Biochemist: Which surface of the target does the binder cover? The target is a phage regulatory CII family protein from Mailhella, possibly just one domain of it, and the binder is a nanobody.

Target sequence: MKRRTEAMLFHDFSMLVQDVVVSAPCGVQMLARRVGKTYPTLMREVNPYDKGAKLGADTLLNIMLVSRDVRPLEYMAQLMGLRLERMPGKEEGE

Starting nanobody: QVQLVESGGGLVQPGRSLRLSCAASGYTLSDGITAWYRQAPGKQRELVASIFTDGFTNYADSVKGRFTISRDNGKNTVYLQMNSLKPEDTAVYYCNVIAYDYWGQGTQVTVSS

In silico complex, binder last:
């Protein structure tokens, strides 16, 4: 069985971020505005099949802050051999 | 030291269901992200579904609404419930813990009319 390639990791990460964007509680149109992007631009940047658009680290951070969905952060941590823990007394969205 | 064993594959007709299991030893699955991947002959391996430590899930577009990933912490096992199977779902299915790039032999799922 082949090990994970860099291309596979980027594709899987983009697919995850796309799901975060389309599942955002505020809706994808509002999310795009709040991260400073047009809807078409954001959708290109998180499309796992778009070879020309790149997702910037600042946009990724804002996607997580606005959506309050930290799955991309957990994925990155796990790839680095780390795990996330919720800080005591801190609940997301409260 | 980490061992993941996939089971539950088989030959089924389109429209039928299968449930795959991924039993782990040497690692507590609730500590990380477990994912199901699949690979059809001549194709690249693709992510099908994943389950995060807090229970959030992620699905490939091609399986949304048909497949459900779940975890039983008491049995240290992750499942993939596959409903409304299509010939396009034919593949070897692998489970994987994202923190470890270690793969078993997988379980074959064949959907043929």
């Amino acid at each position: 069985m082949k090990r994970r390639t860099e291309a596979m990791l980027f594709h899987d990460f983009s697919m995850l971020v796309q799901d975060v964007v389309v599942s955002a509680p505020c809706g994808v149109q509002m999310l795009a505005r709040r991260v400073g992007k047009t809807y078409p631009t954001l959708m290109r940047e998180v499309n796992p099949y778009d070879k020309g658009a790149k997702l910037g680290a600042d946009t990724l951070l804002n996607i997580m802050l606005v959506s309050r969905d930290v799955r991309p952060l957990e994925y990155m941590a796990q790839l680095m051999g780390l795990r996330l823990e919720r800080m005591p007394g801190k609940e997301e969205g409260e | 030291q980490v061992q993941l064993v996939e089971s539950g594959g088989g030959l089924v007709q389109p429209g039928r269901s299968l449930r795959l299991s991924c039993a782990a030893s040497g690692y507590t699955l609730s500590d990380g992200i477990t994912a199901w991947y699949r690979q059809a002959p001549g194709k690249q391996r693709e992510l099908v579904a994943s389950i995060f430590t807090d229970g959030f899930t992620n699905y490939a577009d091609s399986v949304k609404g048909r497949f459900t990933i779940s975890r039983d912490n008491g049995k240290n096992t992750v499942y993939l419930q596959m409903n409304s199977l299509k010939p396009e779902d034919t593949a070897v299915y692998y489970c994987n813990v994202i923190a470890y790039d270690y793969w078993g032999q997988g379980t074959q799922v064949t959907v043929s009319s």

Structural biologist: It covers a mostly helical face, where the target's Met15, Leu16, Tyr75 and Leu79 lie among charged residues such as Asp12, Arg71 and Glu74, together with the N-terminal loop carrying Arg3 and Arg4. All three CDRs take part, as does the framework. The structures and binding outcomes here are computed predictions, not measurements. Numbering runs sequentially along each chain, without an antibody scheme.

Biochemist: With the starting design as the running best, what does the mutant F52K/T57V do?

Structural biologist: It is predicted to impair binding. In CDR2, Phe52 rests against the target's Leu16, Arg71 and Glu74, and Thr57 makes a backbone hydrogen bond to Arg71. The mutant docks differently, with Lys52 hydrogen-bonding to target Gln18 and Val57 finding no lasting partner. Losing the ring may matter, but the two replacements cannot be separated.

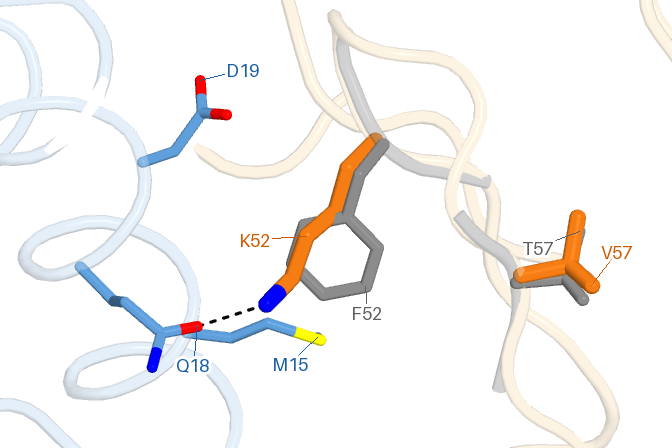
F52K/T57V near target Met15, Gln18 and Asp19, with the old binder laid onto the new pose; old side chains are gray, new ones orange and target residues blue. Only one of the repeated predictions is pictured each time, with dashes for its possible hydrogen bonds; the text counts only contacts that most of the models share.

Biochemist: What about T53Y, in the same loop?

Structural biologist: The modelled interaction gets much weaker. Thr53 nestles against target Glu74 and hydrogen-bonds to it through both backbone and side chain. With tyrosine, no reliable binding arrangement emerges. Its hydroxyl sits at the end of a long ring, probably too far out to do the same job.

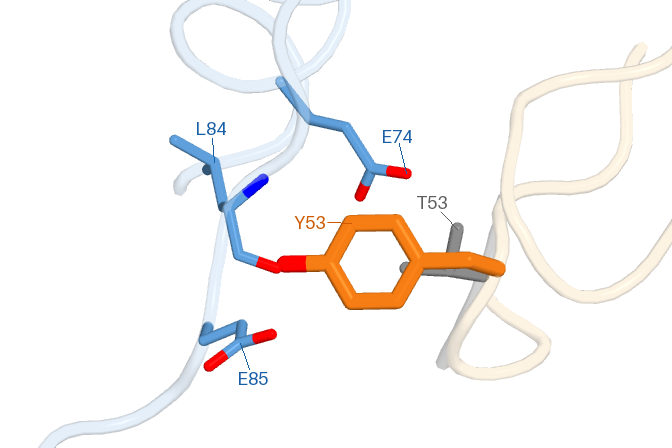
T53Y laid onto the earlier pose, with target Glu74, Leu84 and Glu85.

Biochemist: And Y27E/I33V in CDR1?

Structural biologist: The predicted effect is strongly negative. Tyr27 only grazes target Gln78, whereas Ile33 fits against Glu74, Tyr75 and Gln78. The mutant has no dependable pose, and either trading a ring for a charge or trimming a methyl group from the interface could be responsible.

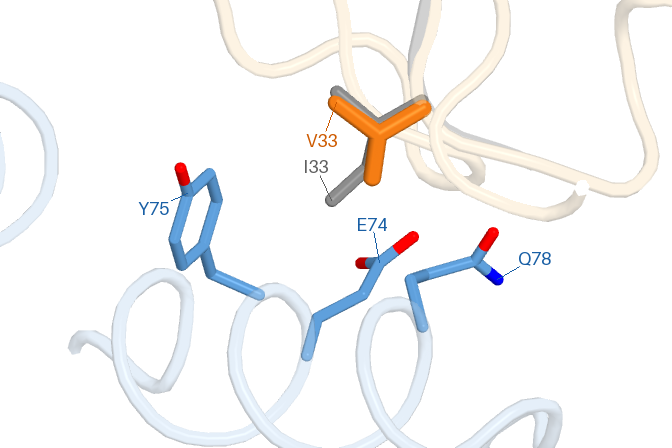
I33V laid onto the earlier pose, with target Glu74, Tyr75 and Gln78.

Biochemist: How does Y27N fare?

Structural biologist: It is predicted to impair binding severely, leaving the nanobody's placement uncertain. Tyr27's faint contact with target Gln78 does not explain that. Perhaps the ring supports the shape of CDR1 in a way a small amide cannot.

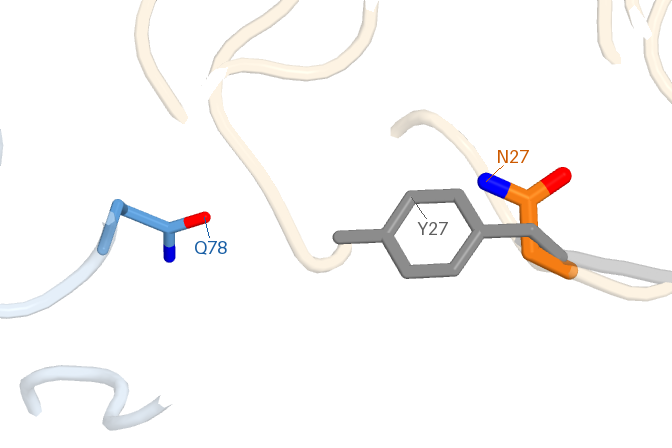
Y27N laid onto the earlier pose, with target Gln78.

Biochemist: Suppose the replacement is F52W.

Structural biologist: The modelled interaction gets weaker. Tryptophan meets the same target residues as phenylalanine: Leu16, Arg71 and Glu74. However, the binder's Thr53 loses its backbone hydrogen bond and close fit to Glu74, and Asp54 no longer sits near that acid. The larger ring seems to nudge CDR2 aside, and new contacts from the binder's Tyr100 and Trp103 to target Arg4 and Met8 do not compensate.

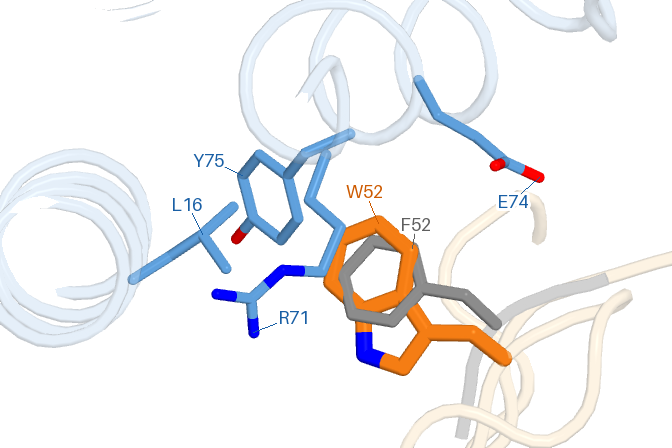
F52W with target Leu16, Arg71, Glu74 and Tyr75.

Biochemist: What happens with I33L?

Structural biologist: It has a large negative predicted effect. Ile33's contacts with target Glu74, Tyr75 and Gln78 give way to an unresolved pose. Leucine is the same size but branches farther from the backbone, so this site appears to be sensitive to shape.

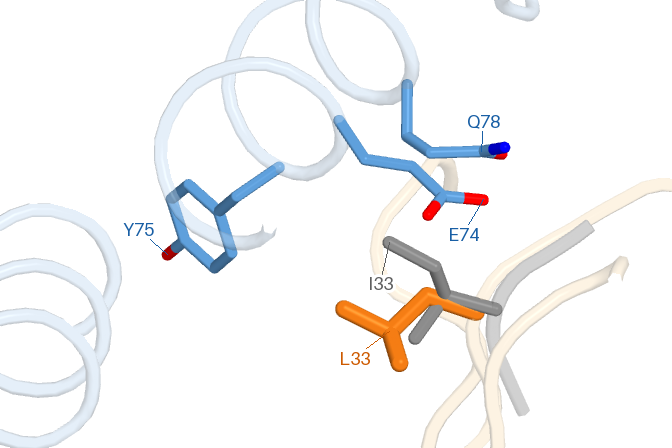
I33L with target Glu74, Tyr75 and Gln78.

Biochemist: And the pair N58L/I98L?

Structural biologist: That mutant is predicted to improve binding and becomes the running best. In CDR2, Asn58 touches target Leu16, while Leu58 reaches Asp19 too and offers Leu16 a nonpolar partner. In CDR3, Leu98 keeps isoleucine's backbone hydrogen bond to target Arg4 and its contacts with Tyr75, Gln78 and Leu79, and now also leans against Arg4. Both plausibly fill space better, though neither can be credited alone.

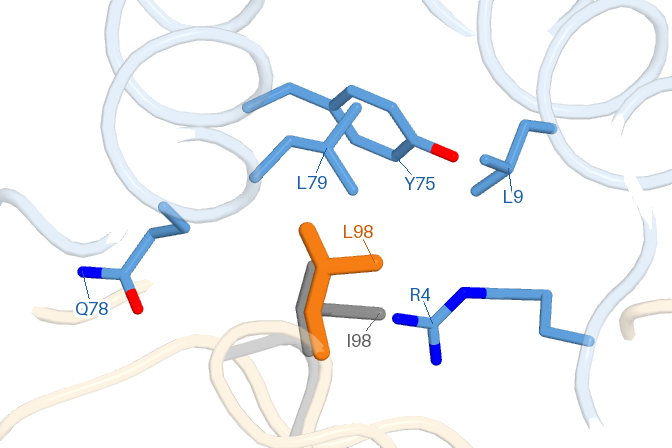
I98L with target Arg4, Leu9, Tyr75, Gln78 and Leu79.

Biochemist: With both leucines carried forward, what does I33P do?

Structural biologist: The modelled interaction becomes far weaker, and the complex cannot be placed with confidence. Proline constrains the backbone and lacks isoleucine's reach, so it probably cannot fill the space beside target Glu74, Tyr75 and Gln78.

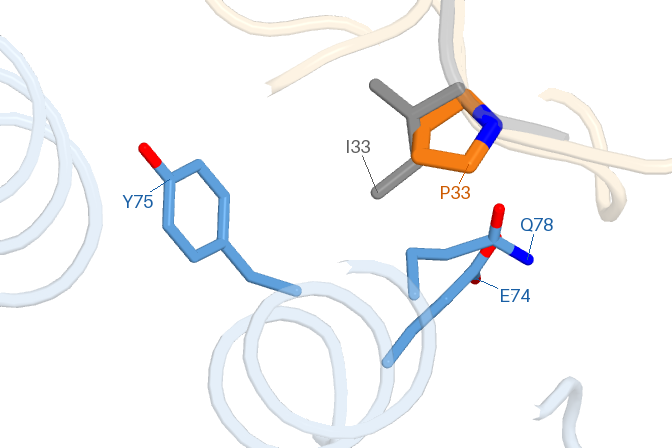
I33P laid onto the earlier pose, with target Glu74, Tyr75 and Gln78.

Biochemist: What about N96R in CDR3?

Structural biologist: The predicted effect is heavily negative. Asn96 hydrogen-bonds to target Arg4 in the starting design, while the mutant yields no trustworthy pose. Arginine would bring bulk and a positive charge up to another arginine, which likely explains it.

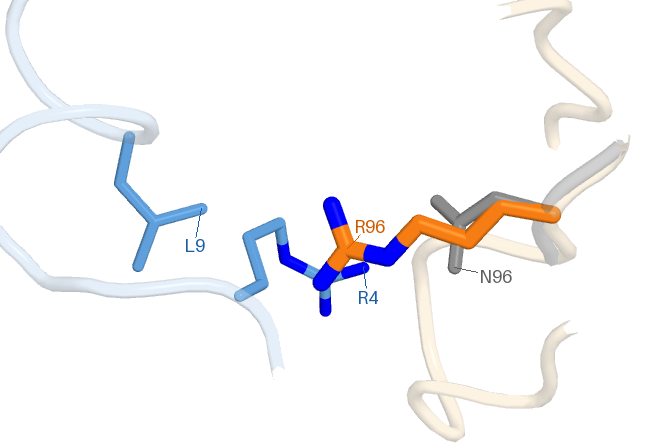
N96R laid onto the earlier pose, with target Arg4 and Leu9.

Biochemist: How does D54T come out?

Structural biologist: It is predicted to impair binding greatly. Asp54 in CDR2 lies near target Glu74, so removing its charge might be expected to ease repulsion. Yet Thr54 makes no consistent contact, and the binder's Asp31 loses a backbone hydrogen bond to target Gln78. The contacts hardly account for so large a loss; aspartate may help the loop turn.

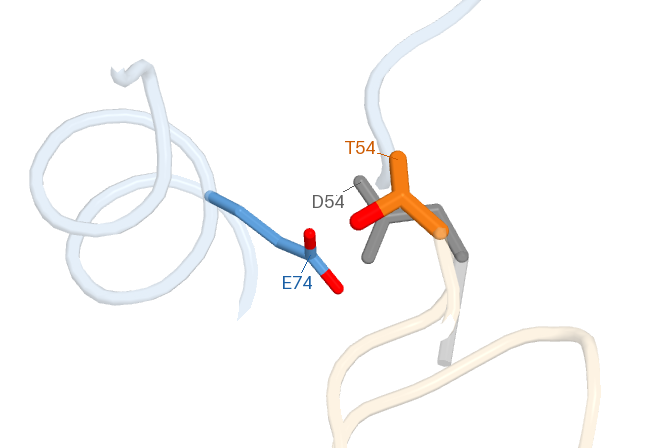
D54T with target Glu74.

Biochemist: And L98F/A99N?

Structural biologist: The modelled interaction weakens sharply, with no credible pose. Leu98 sits among target Arg4, Tyr75, Gln78 and Leu79, and its neighbour Ala99 touches Gln78. Both replacements add bulk and may crowd the site, but their shares are unknown.

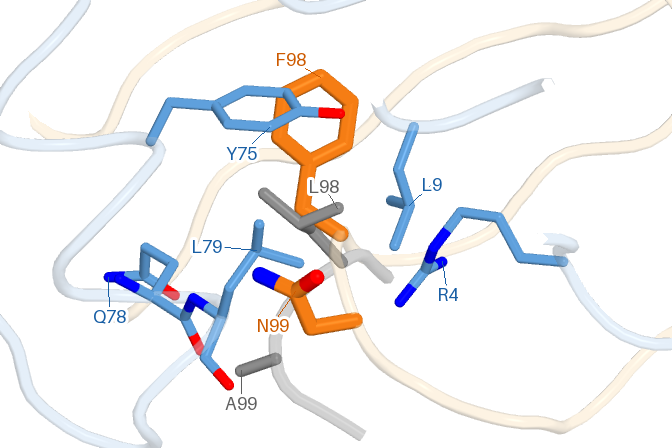
L98F/A99N laid onto the earlier pose, with target Arg4, Leu9, Tyr75, Gln78 and Leu79.

Biochemist: What does F52D do?

Structural biologist: Its predicted effect is large and negative. Aspartate keeps none of the ring's contacts with target Leu16, Arg71 and Glu74. The nanobody shifts, and its Ile33 and Thr53 lose contacts with Glu74. A short acid seems ill suited to covering a leucine next to a glutamate.

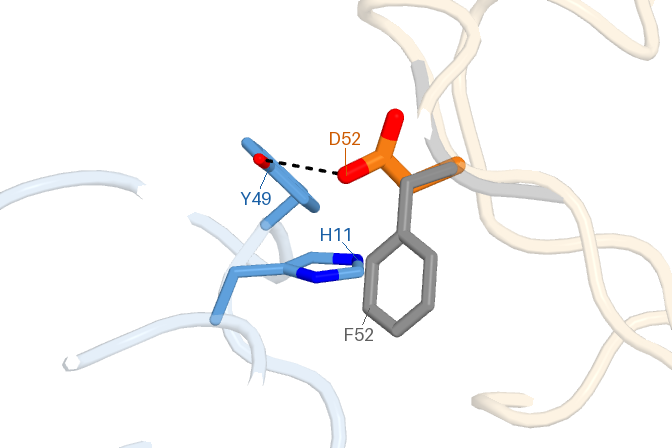
F52D with the old binder laid onto the new pose, showing target His11 and Tyr49.

Biochemist: How about D31E/T57V?

Structural biologist: The pair is predicted to impair binding badly. In CDR1, Glu31 retains aspartate's salt bridge to target Arg83 but not the backbone hydrogen bond to Gln78, and nearby Ile33 parts from target Tyr75. Val57 preserves the backbone bond to target Arg71. The longer acid may displace CDR1, though valine could contribute too.

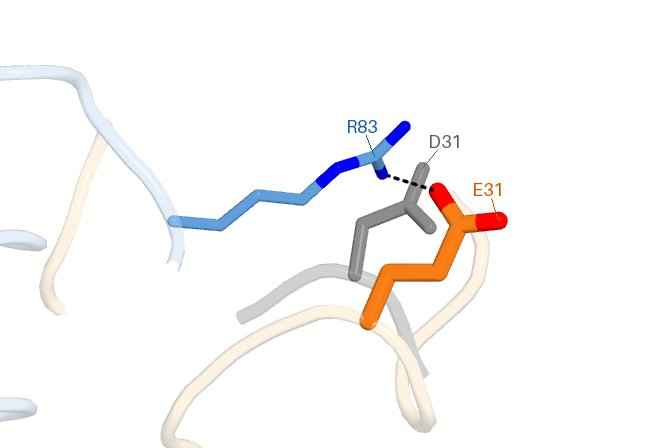
D31E with target Arg83.

Biochemist: And F52W/D101Y?

Structural biologist: The modelled interaction is much weaker. In CDR3, Asp101 forms a salt bridge with target Arg4 and hydrogen-bonds to its backbone; Tyr101 merely lies against it. Trp52 adds contact with target Tyr75, and the binder's Asp54 pairs with Arg71, but CDR1 loses contacts with target Glu74, Tyr75 and Gln78. Since F52W alone is unfavorable in the starting design, the lost charge is probably only part of the cause.

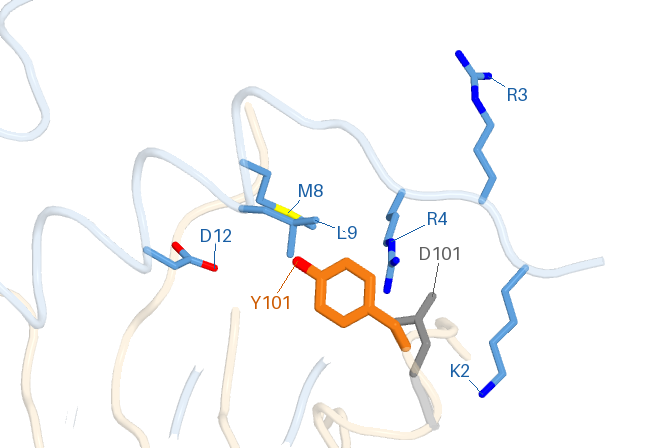
D101Y with target Lys2, Arg3, Arg4, Met8, Leu9 and Asp12.

Biochemist: What comes of F56S?

Structural biologist: The predicted effect is positive, making this the running best. Phe56 in CDR2 lies against target Arg71, which serine only brushes, and the binder's Asp54 is no longer close to target Glu74. A small polar residue may suit this charged edge and let the loop relax, although no new contact explains the gain.

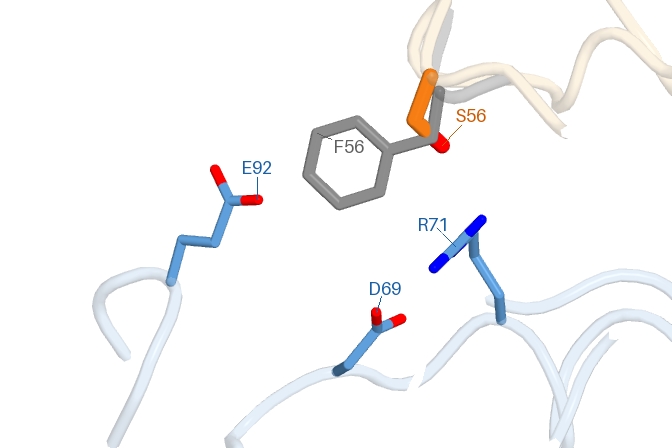
F56S with target Asp69, Arg71 and Glu92.

Biochemist: With Ser56 retained, what about Y27F/T57S?

Structural biologist: Predicted binding is essentially unchanged, so the running best stays. Phe27 gives up tyrosine's marginal contact with target Gln78, and Ser57 keeps the backbone bond to Arg71. The binder's Arg45 gains contact with target Met8, while its Phe52 and Thr53 lose contacts with Glu74 and its Lys64 loses a salt bridge to Asp19.

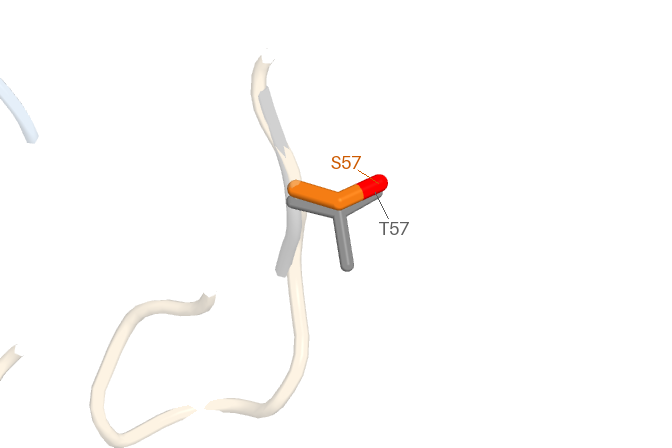
T57S, with no target residue close enough to be drawn.

Biochemist: And D101F?

Structural biologist: The modelled interaction gets weaker. Phenylalanine still touches target Arg3 and Arg4 and reaches Met8, but it cannot form aspartate's salt bridge or hydrogen bond with Arg4. The binder's Leu98 and Trp103 also lose their fit against that arginine, suggesting that the acid holds it in place.

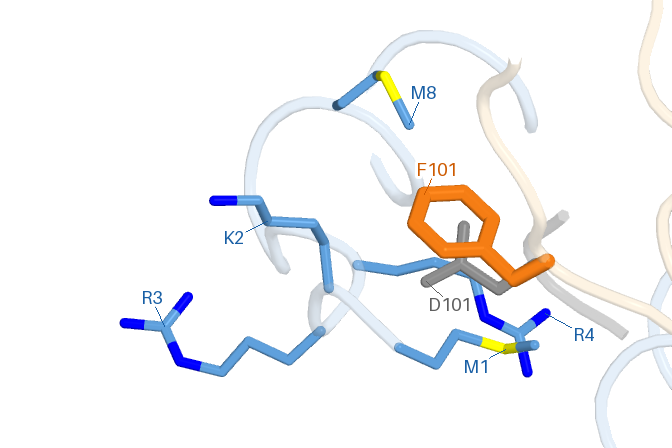
D101F with target Met1, Lys2, Arg3, Arg4 and Met8.

Biochemist: What does Y27W do?

Structural biologist: The predicted effect is about neutral, and the replacement is not kept. Trp27 lacks tyrosine's light touch on target Gln78, and the binder's Asp101 slips off target Arg3. Rings are tolerated at this position while asparagine is not, which fits a role within the nanobody itself.

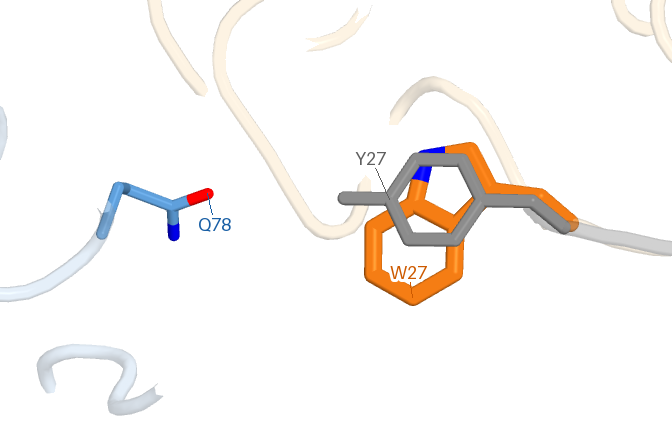
Y27W with target Gln78.

Biochemist: How does I33Y/T53S fare?

Structural biologist: It is predicted to impair binding substantially. Tyr33 touches target Tyr75 but loses isoleucine's contacts with Glu74 and Gln78. Ser53 keeps threonine's hydrogen bonds to Glu74 without the snug fit. The binder's Tyr27 gains a hydrogen bond to Gln78, but its Tyr37, Lys64 and Leu98 lose contacts with target Asp12, Asp19 and Arg4, respectively. Tyr33 is a reasonable suspect given the other mutants there, though serine may share the blame.

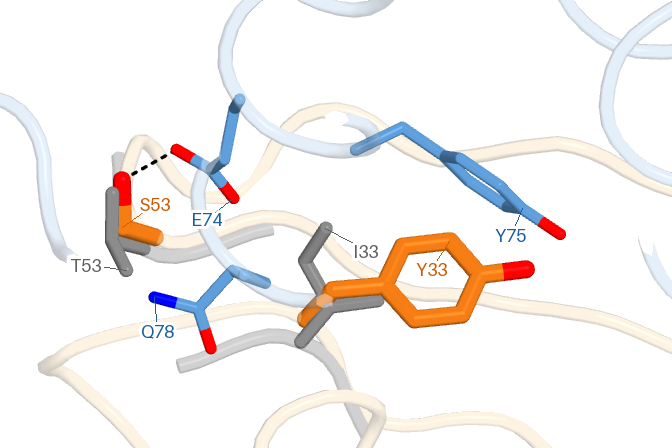
I33Y/T53S with target Glu74, Tyr75 and Gln78.

Biochemist: Which design is best overall?

Structural biologist: The one carrying F56S/N58L/I98L. Its modelled interaction is far stronger than the starting design's, and its interface is predicted with confidence.

Final nanobody: QVQLVESGGGLVQPGRSLRLSCAASGYTLSDGITAWYRQAPGKQRELVASIFTDGSTLYADSVKGRFTISRDNGKNTVYLQMNSLKPEDTAVYYCNVLAYDYWGQGTQVTVSS

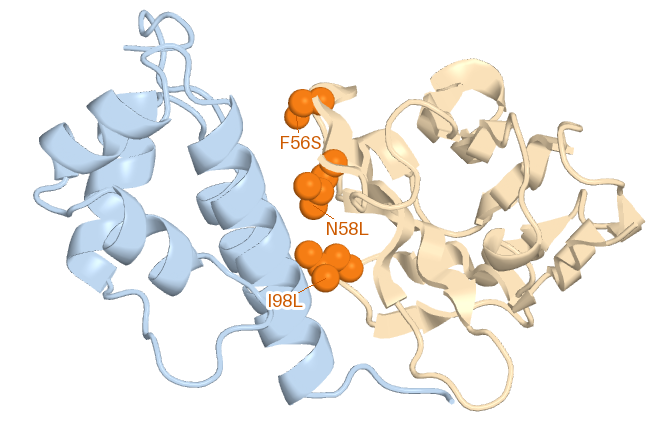
The whole final complex, with the target pale blue, the binder pale orange and side chains that differ from the start as orange spheres.

Biochemist: So what does this target want from a binder?

Structural biologist: The predictions favor closely fitted hydrophobic side chains: Ile33 against target Glu74, Tyr75 and Gln78, Phe52 over Leu16 and Arg71, and, as a pair, Leu58 beside Leu16 and Leu98 between Arg4 and Leu79. Around these, they favor short polar partners, with the binder's Thr53 bonding to target Glu74, Asp101 to Arg4 and Asp31 to Arg83. The framework's Tyr37, Leu47, Lys64 and Trp103 complete the interface along the target's Met8 to Asp19 stretch.

They also favor serine over phenylalanine at binder position 56, and keeping both Asp54 and an aromatic ring at 27, despite how little those contact the target. What to avoid, on these predictions, is reshaping Ile33, putting a charge or a larger ring at 52, adding bulk at 53, placing arginine at 96, or trading the acid at 101 for a ring.